# Side-chain replacements in a minibinder against an Amycolatopsis NUDIX protein

The target was a NUDIX domain-containing protein from Amycolatopsis.

Target sequence: MPDEWFVAADGRRRWGRYGAAGILAATRPPRRVLLVRRAGWVHGGRGQWSIPGGALLAGETAIEAAAREFAEEMGSLPAWHPLDRYVDDVVPGEWSYTTILAECADQPDYSATLSDEHDEHVWAPVDEARRMDLFAPFARVLPRLLATLDVRSGR

Starting binder sequence: MSERAREGARAREELQAIARRRGLDPEGGLFLVALVELAKIRDRPREEGVMSPRAARAFEETIEASYVSIDAFLEGFAAFRRLVEEEAARR

Co-folded model of the target and the binder:
Amino acid sequence: MPDEWFVAADGRRRWGRYGAAGILAATRPPRRVLLVRRAGWVHGGRGQWSIPGGALLAGETAIEAAAREFAEEMGSLPAWHPLDRYVDDVVPGEWSYTTILAECADQPDYSATLSDEHDEHVWAPVDEARRMDLFAPFARVLPRLLATLDVRSGR
Amino acid sequence: MSERAREGARAREELQAIARRRGLDPEGGLFLVALVELAKIRDRPREEGVMSPRAARAFEETIEASYVSIDAFLEGFAAFRRLVEEEAARR
Repeated sequence: MPDEWFVAADGRRRWGRYGAAGILAATRPPRRVLLVRRAGWVHGGRGQWSIPGGALLAGETAIEAAAREFAEEMGSLPAWHPLDRYVDDVVPGEWSYTTILAECADQPDYSATLSDEHDEHVWAPVDEARRMDLFAPFARVLPRLLATLDVRSGR
Repeated sequence: MSERAREGARAREELQAIARRRGLDPEGGLFLVALVELAKIRDRPREEGVMSPRAARAFEETIEASYVSIDAFLEGFAAFRRLVEEEAARR
């Protein structure tokens, strides 16, 4: 069946009945994180920075959805492995956003392959990432994501 | 070394060989190749249309192991693959 809107318990319409997922891709220390700027024509968060991601398909795990959406939006996956995940239970029991924290062996330049949903990308030092004009849902979880990356860095 | 760890090591070698054939770096591409191959096993046609409860649990454990380490993931991958193959052979 195709993806569809549904009304969650909080009264809001959500795209993707099965939730959504994305990847916060980070280099080895000193950490840089991959951020993408939302294109000026997208609905919500125009020109603001976030991570690649999107809705889960039926039967898809969050890590599969995050990888698929990353490849579609960036053109390829980097050499990476996951370190952890963070589940934001936006509507408990009904809709969540899962962020995969991933460590990358490389820093590909996506300038030639970035999809038109985003107009720029950057591998930003974590201190600079905190100061960027971030898409609000991402901004709210970023401190937890960075704390998790810090724990994984030396241990 | 445990048999589980030996099976994980064999899976690593097999998946690295797949990565090389596809023109990927065998270390950097390992997780991606493993994830794709895992999904292929999950999605194989079955007479009942779905995985057994035991296979479904093994798949879930493998996904959870990926957040622990690549070695734990590969051990889970090998165990899941073996279980699916064993269940298919009983028919």

All structures and binding effects described here are computed predictions and should not be taken as experimental findings.

## Candidate 1: I63Y

The I63Y variant's predicted affinity was far lower than that of the starting binder, which remained the working design. The binder's Ile63, on helix 3, had packed against the target's Thr61 and Ile63 (both chains have an isoleucine at this number). With tyrosine, no reliable binding pose emerged. A long aromatic side chain with a polar tip may not have fitted a space suited to a compact aliphatic one.

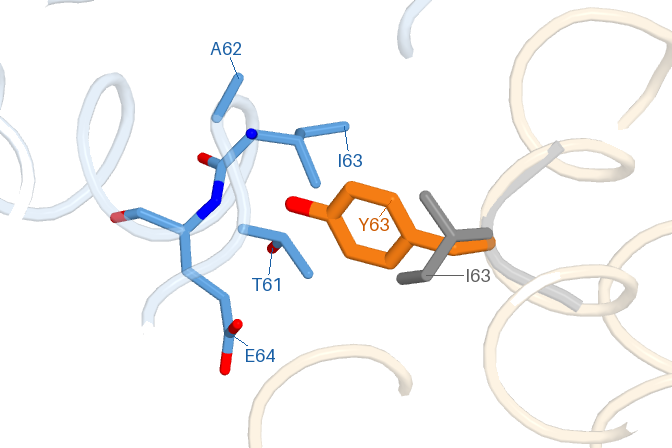
I63Y overlaid on the earlier pose near target Thr61, Ile63 and Glu64, with the old side chain gray, the new one orange and target residues blue. Throughout, dashed lines are the polar contacts of just the one model drawn; the discussion ignores those that don't recur across predictions.

## Candidate 2: R10E

For binding to the target, R10E was predicted to be favorable, and this candidate became the working design. Position 10 lies on the binder's helix 1, where neither arginine nor glutamate made a lasting contact with the target. The contacts therefore did not explain the gain, although reversing a charge can alter a helix's stability or a protein's long-range electrostatics.

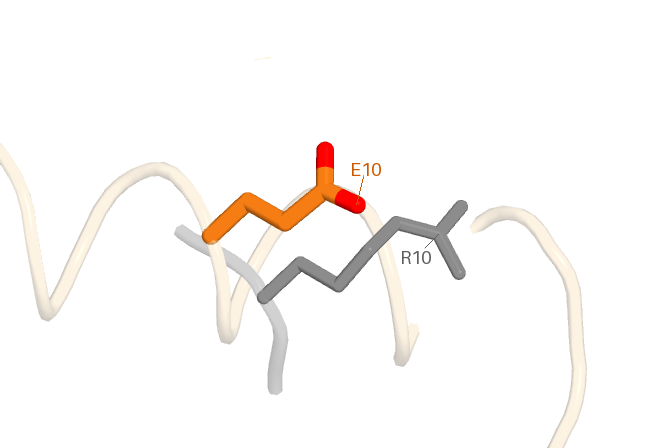
R10E, with no target residue close enough to be drawn.

## Candidate 3: I70P

Predicted affinity for the I70P variant went down, and the replacement was set aside. Position 70, on the binder's helix 4, had no stable contact with the target before or after. Proline restricts the backbone and cannot donate a backbone hydrogen bond, but nothing at the interface accounted for the loss.

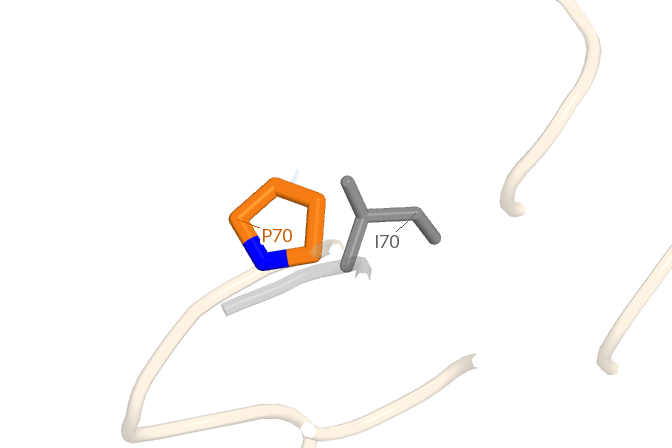
I70P, with no target residue within drawing range.

## Candidate 4: F59M

Introduced into the working design, F59M was a large setback for predicted binding and was discarded. The binder's Phe59, on helix 3, had rested against Thr61 in a target loop, whereas the methionine variant could not be placed with confidence. Methionine is also hydrophobic, so the result suggested that the flat, rigid shape of the ring mattered too.

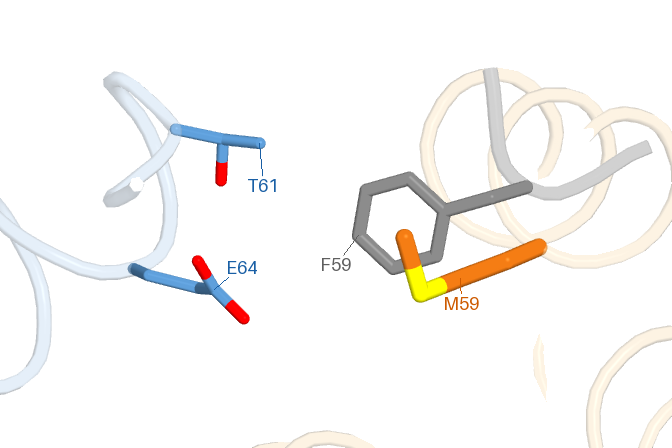
F59M beside the target's Thr61 and Glu64.

## Candidate 5: L32F

The L32F variant's modelled affinity was higher than the working design's, so the replacement was carried forward. On binder helix 2, Leu32 had packed against the target's Leu77, and phenylalanine extended that contact to Ala67 and Pro78. Elsewhere, the binder's Phe31 picked up the target's His81, while the binder's Tyr67 lost touch with the target's Ile63. The ring may have engaged this nonpolar patch better than leucine, though the neighboring adjustments could also have contributed.

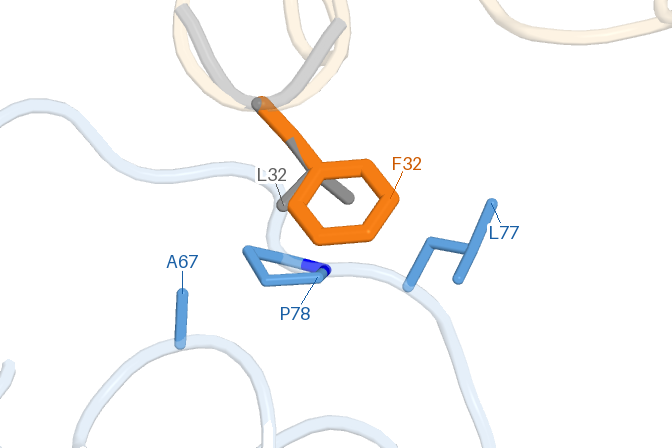
L32F with the target's Ala67, Leu77 and Pro78.

## Candidate 6: S66W and Y67H

Together, S66W and Y67H were predicted to be strongly unfavorable, and neither was kept. On binder helix 3, Ser66 had only grazed the target's Pro82. Tyr67 had lain against the target's Pro82, Asp84, Arg85 and Ile100, with a backbone hydrogen bond to Arg152. The variant had no dependable pose. Histidine may have covered too little of that surface, or tryptophan may have crowded it; the paired change could not distinguish these possibilities.

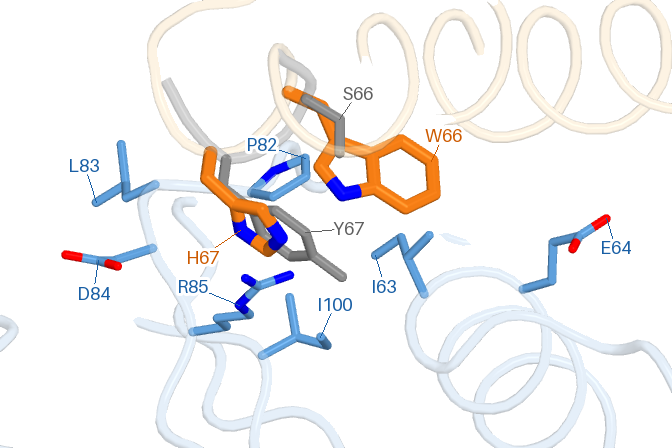
S66W and Y67H overlaid on the earlier pose, near target Ile63, Pro82, Asp84, Arg85 and Ile100.

## Candidate 7: F31Y and S66D

Predicted affinity fell sharply with F31Y and S66D, leaving the working design unchanged. The binder's Phe31, on helix 2, had packed against the target's Ile63, Trp80, His81 and Pro82, while Ser66 had just brushed Pro82. No convincing pose was found for the variant. Both replacements added polarity near a largely nonpolar surface, a hydroxyl in one case and a charge in the other, so either could have been costly to bury.

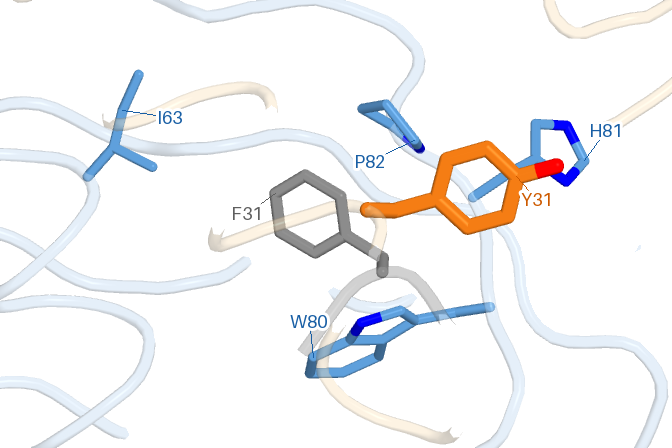
F31Y among the target's Ile63, Trp80, His81 and Pro82.

## Candidate 8: F32T

Placed in the working design, F32T improved predicted binding and was retained. The binder's Thr32 gave up phenylalanine's contacts with the target's Ala67 and Pro78, but kept Leu77 and formed a hydrogen bond to Trp80. Other packing also disappeared: binder Leu24 with target Leu77, binder Phe31 with target His81, and binder Ile63 with target Thr61.

Threonine carries both a methyl and a hydroxyl group, so it can pack and hydrogen-bond in a small space. Since phenylalanine had outperformed leucine and threonine then outperformed phenylalanine, size alone did not explain this position. A well-placed polar bond plausibly outweighed the lost packing.

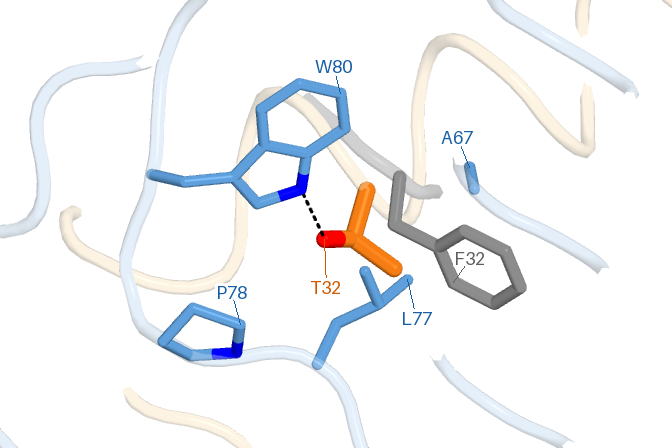
F32T with the target's Ala67, Leu77, Pro78 and Trp80.

## Candidate 9: S66A and I70P

With S66A and I70P, the binder's computed affinity was higher than before, and both entered the working design. Ser66 had lightly touched the target's Ile63 and Pro82, and alanine touched only Pro82, again lightly. Binder position 70 still had no persistent contact. Alanine favors helices and may have steadied helix 3. However, I70P alone had lowered predicted affinity in an earlier background and S66A was never tried alone, so the gain could not be assigned to either.

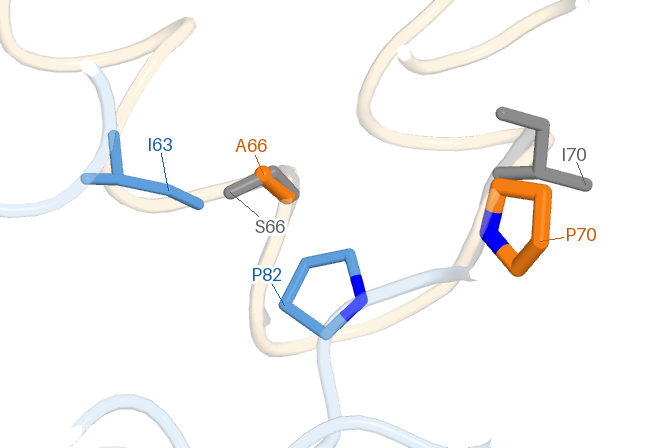
S66A and I70P, shown with the target's Ile63 and Pro82.

## Candidate 10: R42N

Against this target, R42N was computed to be highly unfavorable and was not adopted. Arg42, on binder helix 2, had formed a salt bridge with the target's Glu64. Asparagine, shorter and uncharged, made no lasting contact. The likely cause was the loss of that charge pair, which depended on arginine's reach as well as its positive charge.

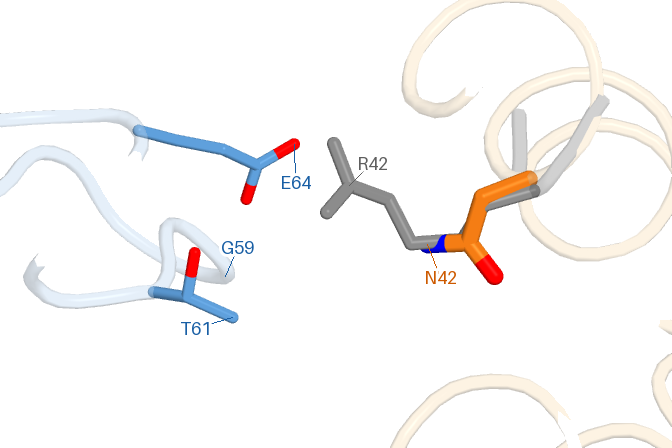
R42N near the target's Gly59, Thr61 and Glu64.

## Candidate 11: F31Q

Predicted affinity for the F31Q variant dropped steeply, so the binder kept Phe31. Its ring had packed against the target's Ile63, Trp80 and Pro82. Glutamine still reached Trp80 and Pro82 but lost Ile63. This single replacement isolated the importance of position 31, and suggested that a flexible polar amide was a poor substitute for a broad hydrophobic face.

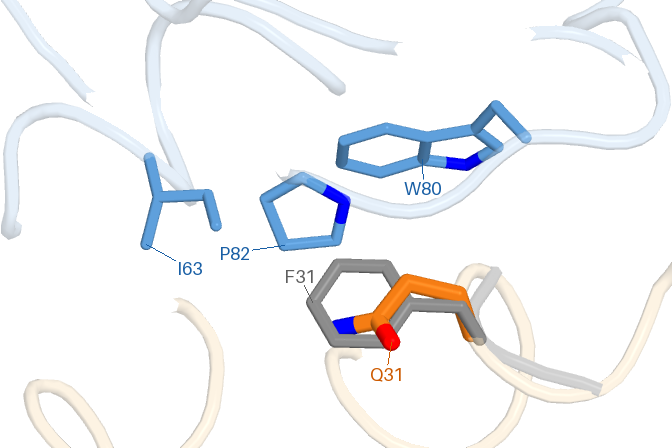
F31Q with the target's Ile63, Trp80 and Pro82.

## Candidate 12: V50R

In this binder, V50R was roughly neutral for predicted binding, and the working design stayed as it was. Position 50 sits in a binder loop, and neither valine nor arginine engaged the target consistently. That probably explained why such a large change in size and charge was tolerated.

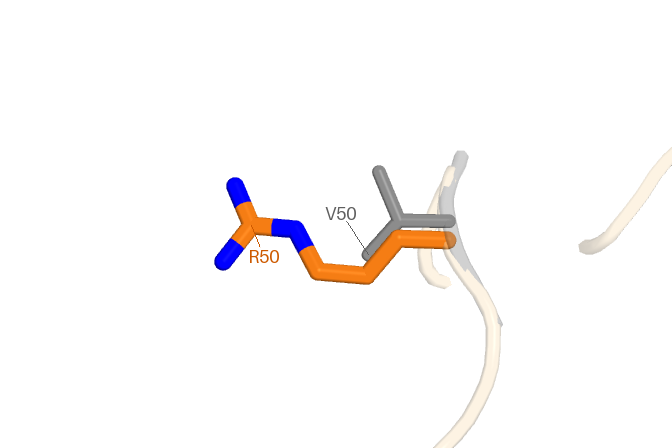
V50R, with no target residue near enough to appear.

## Candidate 13: G28R and F31Y

The variant carrying G28R and F31Y had a far lower modelled affinity than the working design and was dropped. Gly28, in a binder loop, had skimmed the target's Pro78, Ala79 and Trp80. Arginine packed against Ala79 and Ala105, and its backbone hydrogen-bonded to the backbone of Trp80. Meanwhile, Tyr31 lay against the target's His81 and Pro82, having lost phenylalanine's contacts with Ile63 and Trp80.

The new loop contacts may not have made up for the displaced ring. Both candidates containing F31Y fared badly, but each included another replacement, so tyrosine's own effect remained uncertain.

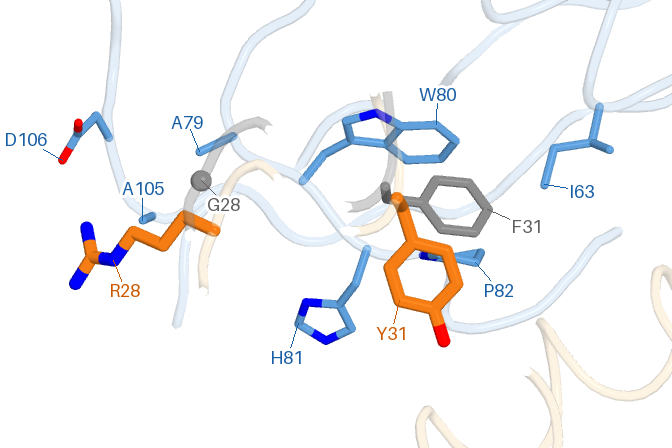
G28R and F31Y near the target's Ile63, Ala79, Trp80, His81, Pro82 and Ala105.

## Candidate 14: F31V and A66Q

The pairing of F31V and A66Q was strongly unfavorable for predicted binding and was not carried forward. The binder's Val31 packed against the target's Trp80, His81 and Pro82 but missed Ile63, while Gln66 only brushed Ile63 and Pro82. The overall pose also shifted. Valine may have been too short to stand in for the ring, though glutamine could have shared the blame. Every posed variant at position 31 had lost the target's Ile63, hinting that this contact mattered.

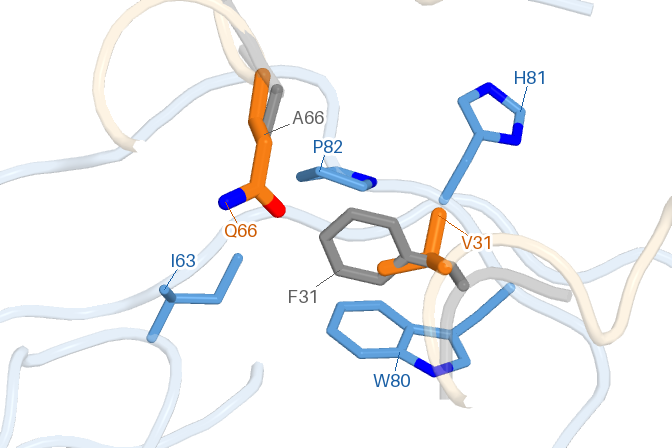
F31V and A66Q with the target's Ile63, Trp80, His81 and Pro82.

## Candidate 15: E64D

Predicted affinity for the E64D variant stayed about the same, and the working design kept glutamate. The binder's Glu64, on helix 3, had formed a salt bridge with Arg85 on a target strand, and aspartate preserved it. The long, flexible arginine could presumably accommodate an acid shorter by one methylene group.

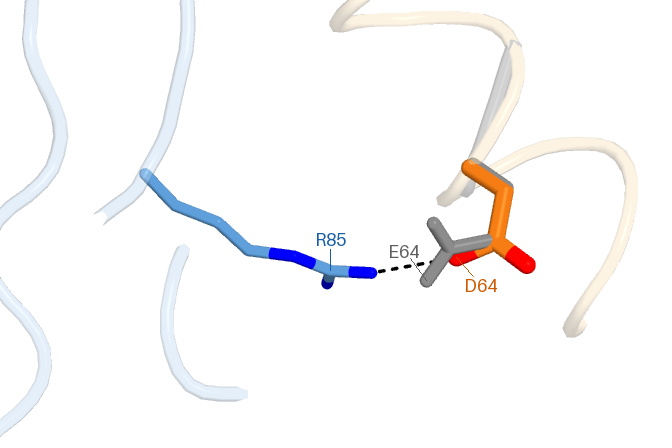
E64D beside the target's Arg85.

## Candidate 16: A66W and Y67A

Introduced together, A66W and Y67A were a major setback for modelled binding, and both were left behind. The binder's Ala66 had made only glancing contact with the target's Pro82, whereas Tyr67 had spanned Ile63, Pro82, Asp84, Arg85 and Ile100. The variant yielded no trustworthy pose. Tryptophan apparently could not replace the neighboring ring, perhaps because adjacent helix positions point in different directions. As in candidate 6, added bulk at 66 could not be separated from the loss of Tyr67.

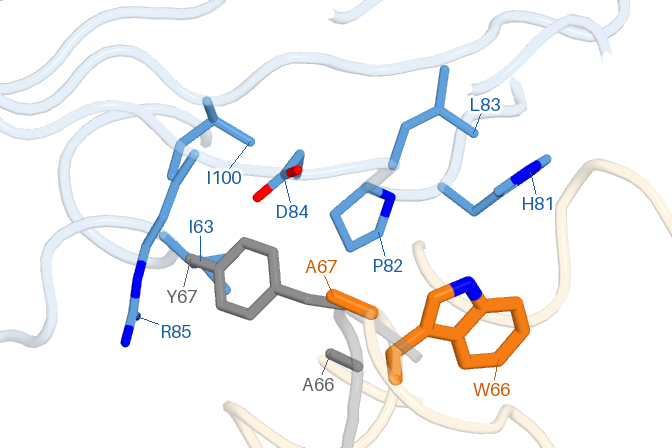
A66W and Y67A near the target's Ile63, Pro82, Asp84, Arg85 and Ile100.

## Candidate 17: E64I

The E64I variant's computed affinity was far below that of the working design, which was retained. Isoleucine could not reproduce the salt bridge from the binder's Glu64 to the target's Arg85, and no pose could be assigned with confidence. Since aspartate had been tolerated, negative charge appeared to matter more here than exact length.

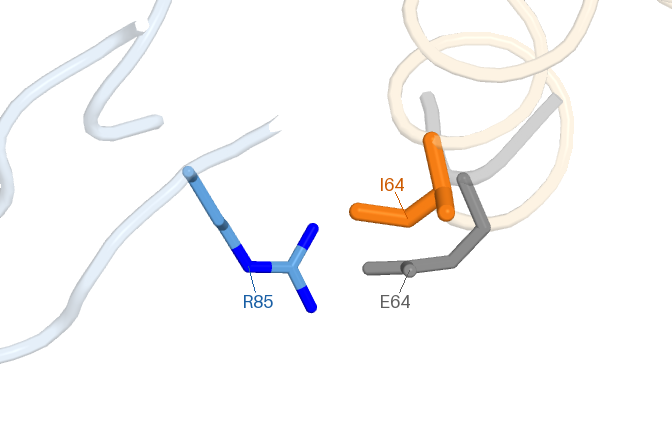
E64I overlaid on the earlier pose beside the target's Arg85.

## The final design

The best design overall was candidate 9, which differed from the start by R10E, L32T, S66A and I70P. Its predicted binding was far better than the starting binder's, and its interface was modelled with confidence.

Final binder sequence: MSERAREGAEAREELQAIARRRGLDPEGGLFTVALVELAKIRDRPREEGVMSPRAARAFEETIEAAYVSPDAFLEGFAAFRRLVEEEAARR

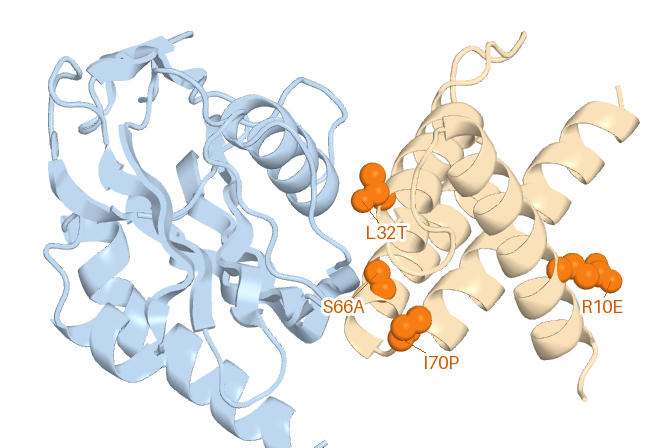
The whole final complex, with the target pale blue, the binder pale orange and side chains that differ from the start as orange spheres.

## What this target wants from a binder

The predictions favored hydrophobic packing around the target's Ile63, Trp80 and Pro82, supplied by binder helices 2 and 3. Phenylalanine at binder position 31 reached across this patch. Leu35, never varied, ended up against the target's Ile63 and Trp80, and the binder's Tyr67 extended the coverage to Asp84, Arg85 and Ile100. Near the target's Thr61, the preferred binder residues were an aromatic Phe59 and a compact Ile63.

The favored polar contacts were specific. Binder Thr32 hydrogen-bonded to target Trp80 while packing on Leu77, and binder Arg42 paired with target Glu64. An acid at binder position 64, either glutamate or aspartate, paired with target Arg85.

The predictions argued against removing either salt bridge and against glutamine at binder position 31, methionine at 59 or tyrosine at 63. With less certainty, because the evidence came from paired replacements, they also favored avoiding tyrosine or valine at 31, keeping Tyr67, and leaving position 66 small and uncharged.